Mutations of a nanobody at its interface with a Bacteroidota ankyrin repeat protein

The target was an ankyrin repeat domain-containing protein from Bacteroidota, possibly one domain of it.

Target sequence: MQPRPQKGPPLDKELVKEFVTIAHSDFDKVKAMLKETPDLLNACYSWTDWDWEDAIGAAGHMGSRDMAIYLLDQGARPTIHVAAMLGQIGVVRSFIDDLPQMKNALGPHKLSLMHHAKKGGSYSKAVVNYLLSAGIKA

Starting nanobody, numbered sequentially along the chain: QVQLQESGGGLVQAGGSLRLSCAASGSISDIIILGWYRQAPGKQRELVAVIIDDRTAYADSVKGRFTISRDNAKNTVYLQMDSLRPEDTAVYYCNAIDPRDDGAEYWGQGTQVTVSS

Folding the sequences together gives this model.
């Protein structure tokens, strides 16, 4: 049995910023940084007062399929936006069926659900078609 | 609506350098995501370099050789390409994502870079 986790200091803001930055393009460094500091996995950086992002969010809007799958396998918190990029039509439909306002929800950098779906390429064609049928503009 | 126009492409010998420019029709100072992509014949378009706010990130294949930068006063994004290889031959595209316009994504028409051995 494990003891209760002890509180340490908050993660260094510059470390979180670096992690979220490299999550836009550098898969090898994402893996290396998570091995050294596993608690970065869901760490979120505020770029400005209206723009916050975590690594899975960066992978999502950049269309980085392998990165997104890796982060999810490590336990990253999924979003409707990442699901749309990955072509997970069942997940996307379930969000919108139960929470219709999510069709207008914005991801990092205020990027739309349709932006994420398009970034998935051929994998997310069904999601693109579903969003169009739900009245969301291309 | 932002329009992007690339320039600076051409034919260069392996080991040489080129500087690509991307002129924007409006202010880029508030644009958080700016990037360069490339597409070689028969291949999918791939990310080369990106600016996220005040930071940059690069594809592994160009790290240490290419440098992305921006000049907000000139509304221009640059790609400095050094130590060019024949494998860098591609059409290079500038990209911008404007968060104020529902995350609208803008692309230039592309500029050809050909690296001869």
């Amino acid at each position: 049995m494990q003891p209760r986790p002890q509180k340490g200091p908050p993660l260094d803001k510059e470390l979180v910023k670096e992690f979220v930055t490299i999550a836009h393009s550098d898969f090898d460094k994402v893996k290396a940084m998570l091995k050294e500091t596993p608690d970065l996995l869901n760490a979120c950086y505020s770029w400005t007062d209206w723009d916050w992002e975590d690594a899975i969010g960066a992978a999502g809007h950049m269309g980085s399929r392998d990165m997104a799958i890796y982060l999810l396998d490590q336990g990253a918190r999924p979003t409707i936006h990442v699901a749309a990029m990955l072509g997970q039509i069942g997940v996307v439909r379930s969000f919108i069926d139960d929470l219709p306002q999510m069709k207008n929800a914005l991801g990092p950098h205020k990027l739309s659900l349709m932006h994420h779906a398009k970034k998935g390429g051929s994998y997310s064609k069904a999601v693109v078609n579903y969003l169009l049928s739900a009245g969301i503009k291309a | 609506q932002v329009q992007l126009q690339e320039s600076g492409g051409g034919l260069v010998q392996a080991g040489g350098s080129l500087r690509l420019s991307c002129a924007a029709s409006g202010s880029i100072s508030d644009i958080i995501i700016l990037g360069w992509y490339r597409q070689a014949p028969g291949k999918q378009r791939e990310l080369v370099a990106v600016i996220i706010d005040d930071r940059t990130a690069y594809a592994d294949s160009v790290k240490g050789r290419f440098t992305i930068s921006r000049d907000n006063a000139k509304n221009t994004v640059y790609l400095q390409m050094d130590s060019l290889r024949p494998e860098d031959t591609a059409v290079y595209y500038c990209n911008a994502i404007d968060p104020r316009d529902d995350g609208a994504e803008y692309w230039g028409q592309g500029t050809q870079v050909t690296v001869s051995s």

All structures and outcomes described here were predicted by computation, and none was measured in an experiment.

1. A57K, in CDR2 of the nanobody, was predicted to destabilize the complex severely. The alanine had only grazed target T21 and S25, and with lysine no reliable binding arrangement emerged. A long, charged side chain may not have fitted so near the target surface.

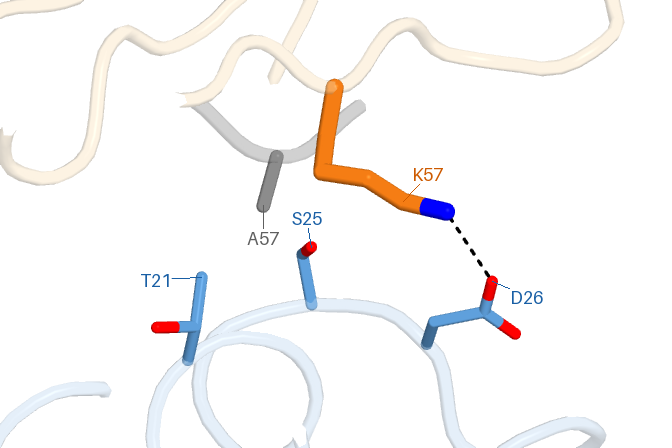
Nanobody mutation A57K beside target T21, S25 and D26, with the old side chain in gray, the new one in orange and target residues in blue. Throughout, dashed lines are the polar contacts of just the one model drawn; the text goes by what most predictions agree on, which may be fewer bonds.

2. The double mutant I32T/A57Y was far inferior to the starting design by the score. I32, in CDR1, had rested against target W50, but the mutant could not be placed on the target with confidence. Crowding at position 57 was again plausible, although the effect of shortening I32 could not be separated from it.

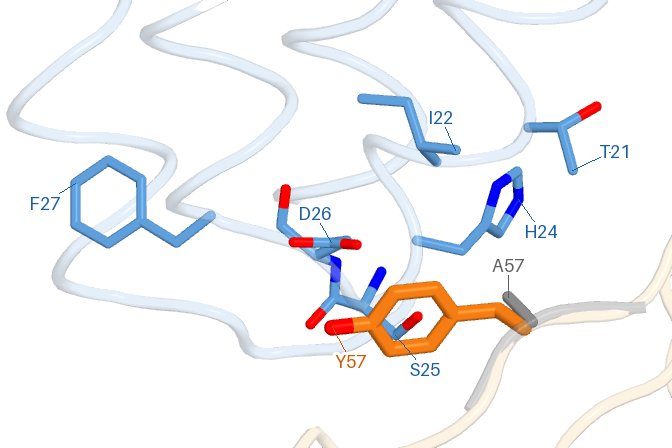
A57Y, overlaid on the earlier design's pose, near target T21, H24 and S25.

3. For P99S, in CDR3, predicted binding was weaker. The proline ring had lain against target W50, whereas serine only brushed W50, H109 and K110. A small polar residue was probably a poor partner for the tryptophan ring.

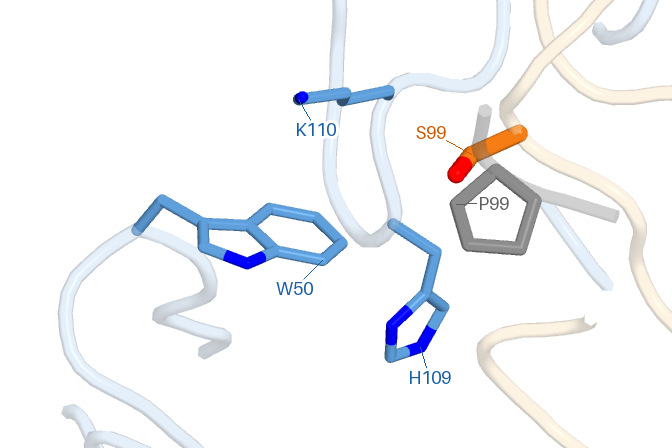
P99S with target W50, H109 and K110.

4. R55K, in CDR2, left predicted binding essentially unchanged. Like arginine, lysine formed a salt bridge with target E14 and lay against target K17 and T21. The close approach of like charges at K17 disappeared without evident benefit, and the starting design was kept.

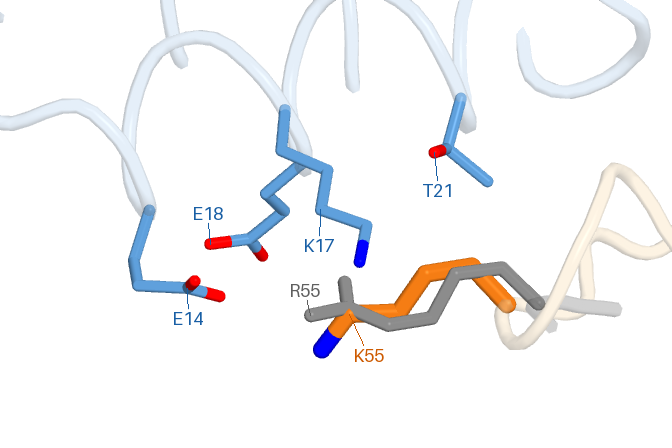
R55K with target E14, K17 and T21.

5. The predicted effect of R55F was strongly negative, and no dependable model of the complex was obtained. Phenylalanine could not replace the salt bridge to target E14, and its rigid ring may have suited the polar surface around target K17 and T21 poorly.

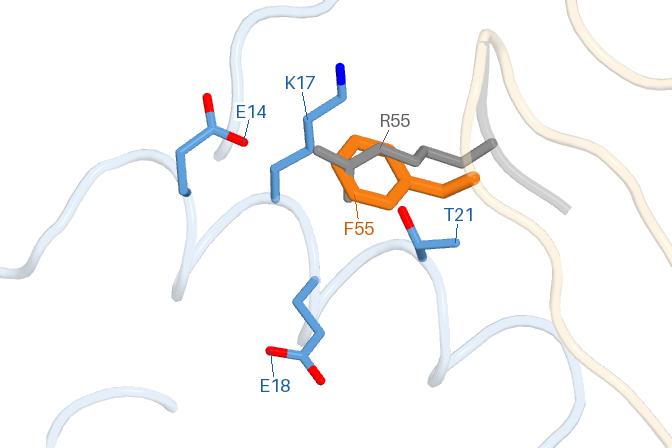
R55F near target E14, K17, E18 and T21.

6. P99L scored about level with the starting design and was not adopted. Leucine preserved the contact with target W50 and reached target H109. Elsewhere, nanobody Q44 and E105 gained hydrogen bonds to target S122 and H115, respectively, and nanobody D53 gained a salt bridge to target K17, while nanobody I32 lost its contact with W50. Together with the serine mutant, this suggested that nonpolar contact at position 99 mattered more than the proline ring itself.

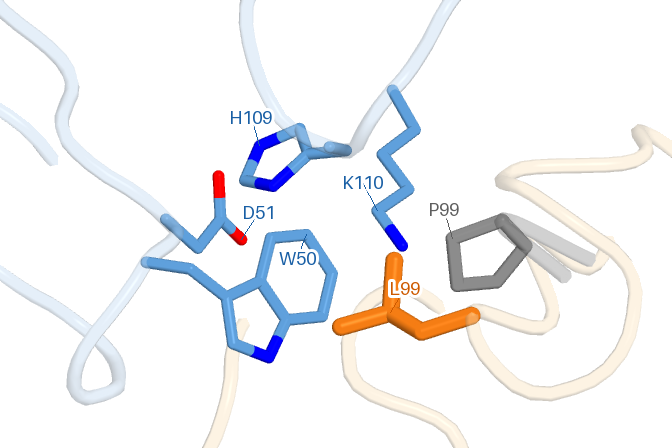
P99L with target W50, H109 and K110.

7. R55S was predicted to stabilize the complex, and the mutant became the best design so far. Serine gave up the salt bridge to target E14 and the contact with target K17, instead sitting against target T21 and W47. The salt bridge was therefore dispensable. Relief of charge repulsion seemed an incomplete explanation, since lysine had also avoided the close approach to K17. A compact side chain may simply have let CDR2 settle better.

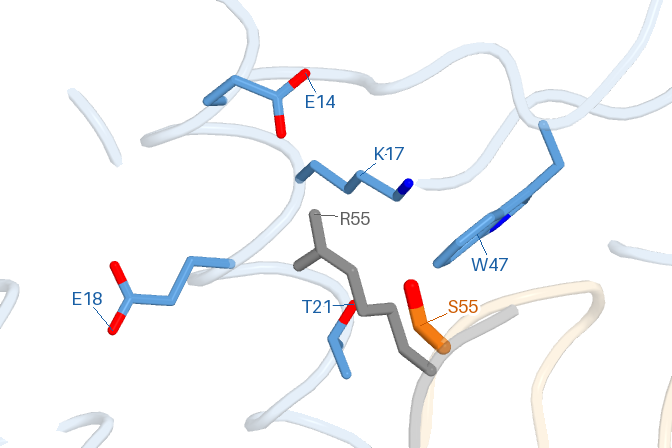
R55S with target E14, K17, T21 and W47.

8. D54S/E105D was inferior by the score to the best design so far. In CDR2, the salt bridge from D54 to target K17 became a hydrogen bond from serine. In CDR3, E105 had paired with target K119, but the shorter aspartate scarcely reached K119 or H115. Nanobody A57 also lost the contact it had been making with target T21. Either broken charge pair could have contributed.

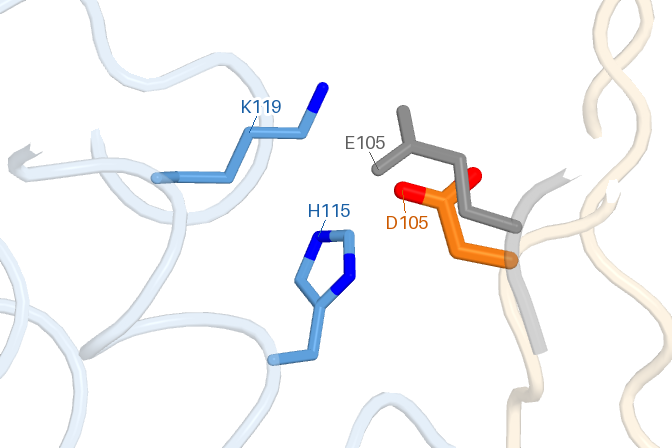
E105D with target H115 and K119.

9. Predicted binding was much weaker for I33A/Y58W. I33, in CDR1, had leaned on target H109, and Y58, in CDR2, had made a backbone hydrogen bond to target S25. The mutant yielded no trustworthy pose, so this comparison could not distinguish the loss of bulk at position 33 from its addition at position 58.

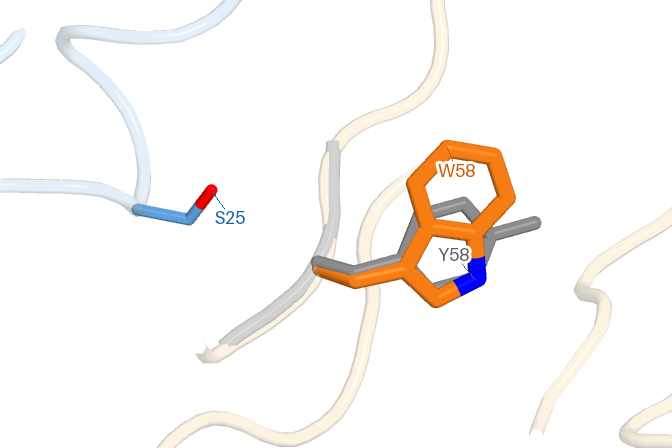
Y58W, overlaid on the earlier design's pose, beside target S25.

10. D54I had a negative predicted effect. The aspartate's salt bridge to target K17 gave way to a glancing contact. Isoleucine could offer the lysine neither an opposite charge nor a hydrogen-bonding side chain, which probably accounted for the decline.

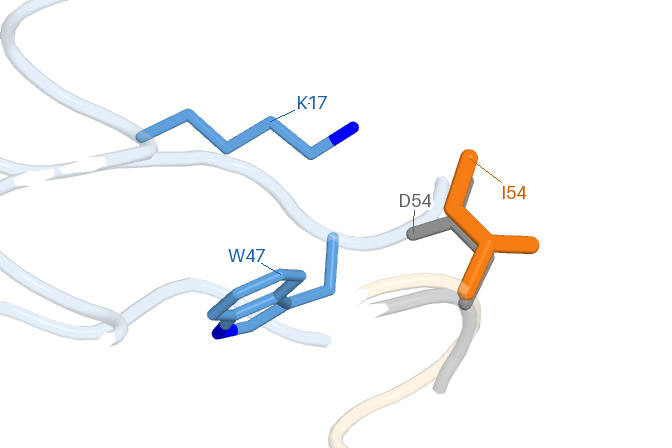
D54I with target K17 and W47.

11. I32T/S55G was predicted to destabilize the complex. Nanobody residue 32 exchanged its contact with target W50 for one with H109, while glycine at position 55 lost target W47 and barely met T21. A new salt bridge between nanobody D102 and target K137 did not compensate. Both mutations withdrew contact from a target tryptophan, and either could have been responsible.

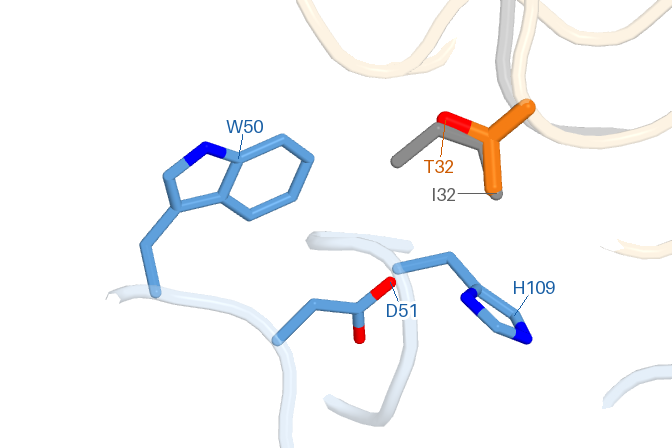
I32T with target W50, D51 and H109.

12. With S55G/A57G, predicted binding was weaker than for the best design so far. Nanobody S55 had fitted against target T21 and W47, and A57 against T21, but the glycines made only faint contacts there. These CDR2 positions appeared to need some side chain, and the added backbone flexibility may also have been costly.

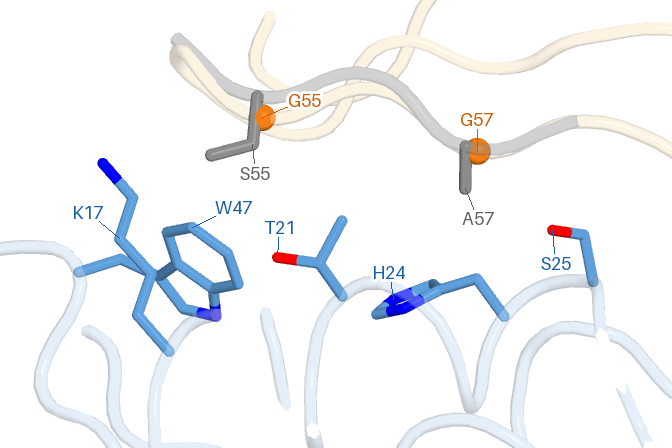
S55G and A57G with target T21, S25 and W47.

13. The CDR2 mutant I52W was inferior by the score. Tryptophan retained the isoleucine's contacts with target H24 and W47 and extended to T21 and H109. Nanobody V50 and I97 also gained contacts with target M62 and H115, respectively. However, nanobody D54 lost its salt bridge to target K17, and nanobody S55 and A57 both came away from T21. The large ring seemed to make its own contacts at the expense of the rest of the loop.

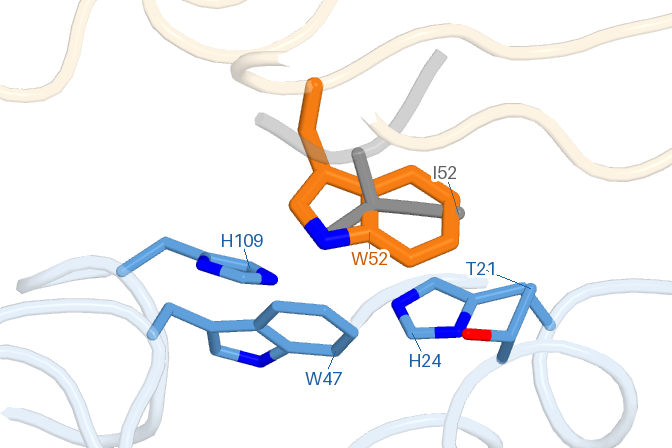
I52W with target T21, H24, W47 and H109.

14. I32Q/D54S had no appreciable predicted effect and was not carried forward. Glutamine kept the contact with target W50, added one with H109 and formed a hydrogen bond to target D51. Nanobody G103 also gained a main-chain hydrogen bond with target K110. Serine at position 54, by contrast, hardly touched target K17. The gains may have offset the lost salt bridge, but neither mutation was tested alone.

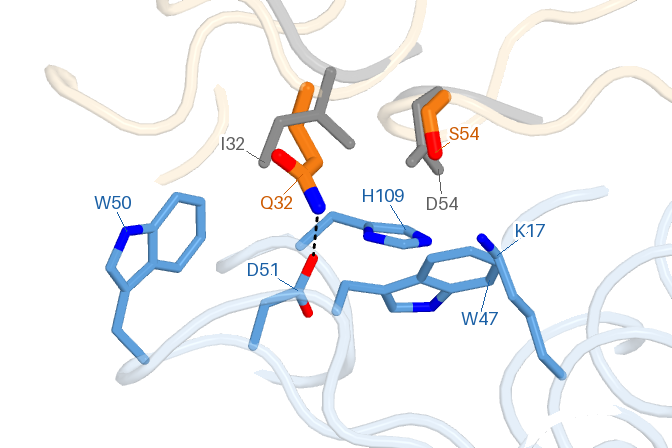
I32Q and D54S with target K17, W50, D51 and H109.

15. For A57T the predicted effect was positive, and the mutation joined R55S in the best design so far. Alanine had rested on target T21, whereas threonine fitted against both T21 and S25 and formed a hydrogen bond to S25. A short side chain with a hydroxyl group apparently suited this small polar site, filling more of it than alanine or glycine without the bulk of lysine or tyrosine.

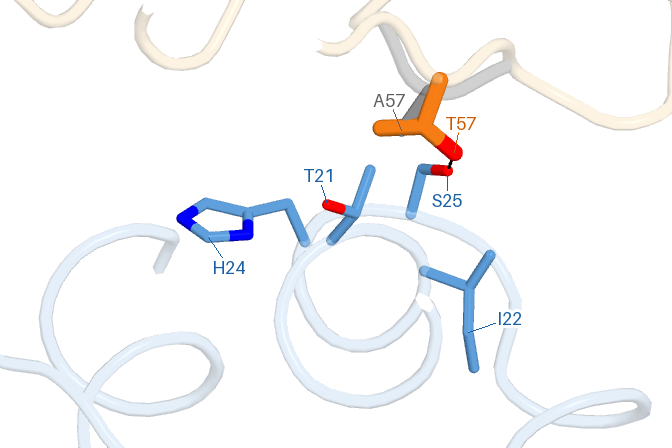
A57T with target T21, H24 and S25.

16. I33A alone was predicted to destabilize the complex greatly. With the isoleucine that had met target H109 cut back to a methyl group, no convincing pose was found. Position 33 thus appeared to need a side chain long enough to reach the target, and this mutation could have sufficed to explain the result for I33A/Y58W.

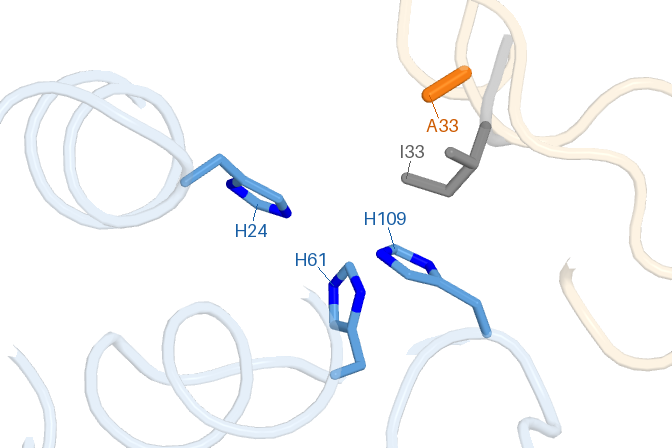
I33A near target H24, H61 and H109.

17. Predicted binding was weaker for I32F/T57A. Phenylalanine made no consistent contact with the target, where I32 had met W50. Alanine at position 57 lay against target T21 and I22 but lost the hydrogen bond to S25. Nanobody P99 gained contact with target H109, while nanobody D53 lost target W47. Reversing the favorable A57T mutation probably contributed, leaving the share of I32F uncertain.

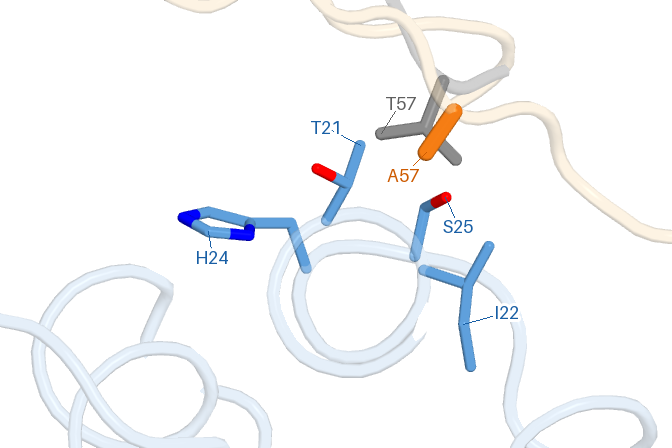
T57A with target T21, I22 and S25.

18. I33Q/Y58F was superior by the score, and both mutations were retained. Glutamine still lay against target H109, as isoleucine had, and added hydrogen bonds to target H24 and H109. F58 preserved the backbone hydrogen bond to target S25, which did not require the tyrosine hydroxyl. Nanobody I32, I52 and E105 gained contacts with target W47, T21 and H115, respectively. An amide bridging the histidines offered a plausible explanation, although its contribution was not isolated from that of Y58F.

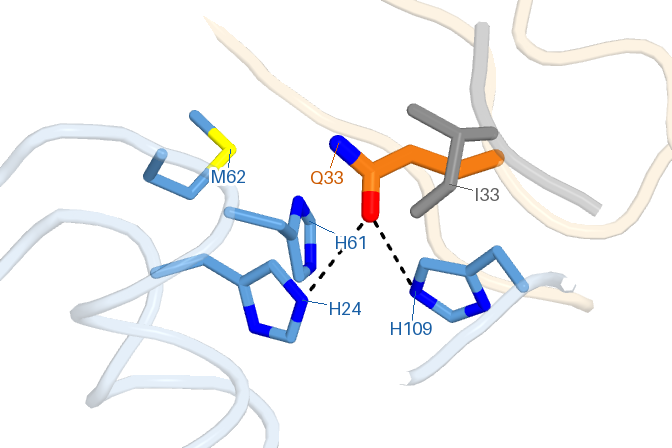
I33Q with target H24, H61 and H109.

The best design overall was I33Q/R55S/A57T/Y58F. Its predicted binding was much stronger than that of the starting nanobody, and its interface was modelled with confidence.

Final sequence: QVQLQESGGGLVQAGGSLRLSCAASGSISDIIQLGWYRQAPGKQRELVAVIIDDSTTFADSVKGRFTISRDNAKNTVYLQMDSLRPEDTAVYYCNAIDPRDDGAEYWGQGTQVTVSS

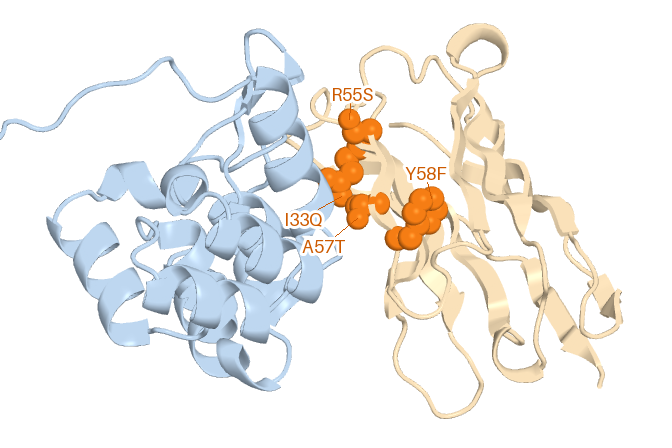
The final complex, with the target in pale blue, the nanobody in pale orange and the side chains that differ from the start as orange spheres.

Taken together, the predictions favored compact hydroxyl-bearing residues against target T21 and S25, namely serine at nanobody position 55 and threonine at 57, beside a backbone hydrogen bond from residue 58 to S25. At position 33 they favored a side chain that reached target H109, and the best design used glutamine to engage H24 as well. Target W47 and W50 were covered by moderately sized nonpolar residues, nanobody I32, I52 and P99, with leucine tolerated at 99. Nanobody D54 and E105 supplied acidic partners for target K17 and K119. Nanobody L47, against target S25 and M62, I97, against target H109 and L111, and K63, paired with target D26, also supported the modelled interface but were never varied.

The predictions disfavored alanine at nanobody position 33, tryptophan at 52, isoleucine at 54, phenylalanine at 55, lysine at 57 and serine at 99. Glycine at 55 or 57, tyrosine at 57 and aspartate at 105 occurred only in inferior double mutants and were less firmly excluded. Overall, the predictions favored side chains that fitted closely and matched the polarity of their target partners over those that merely reached more of the surface.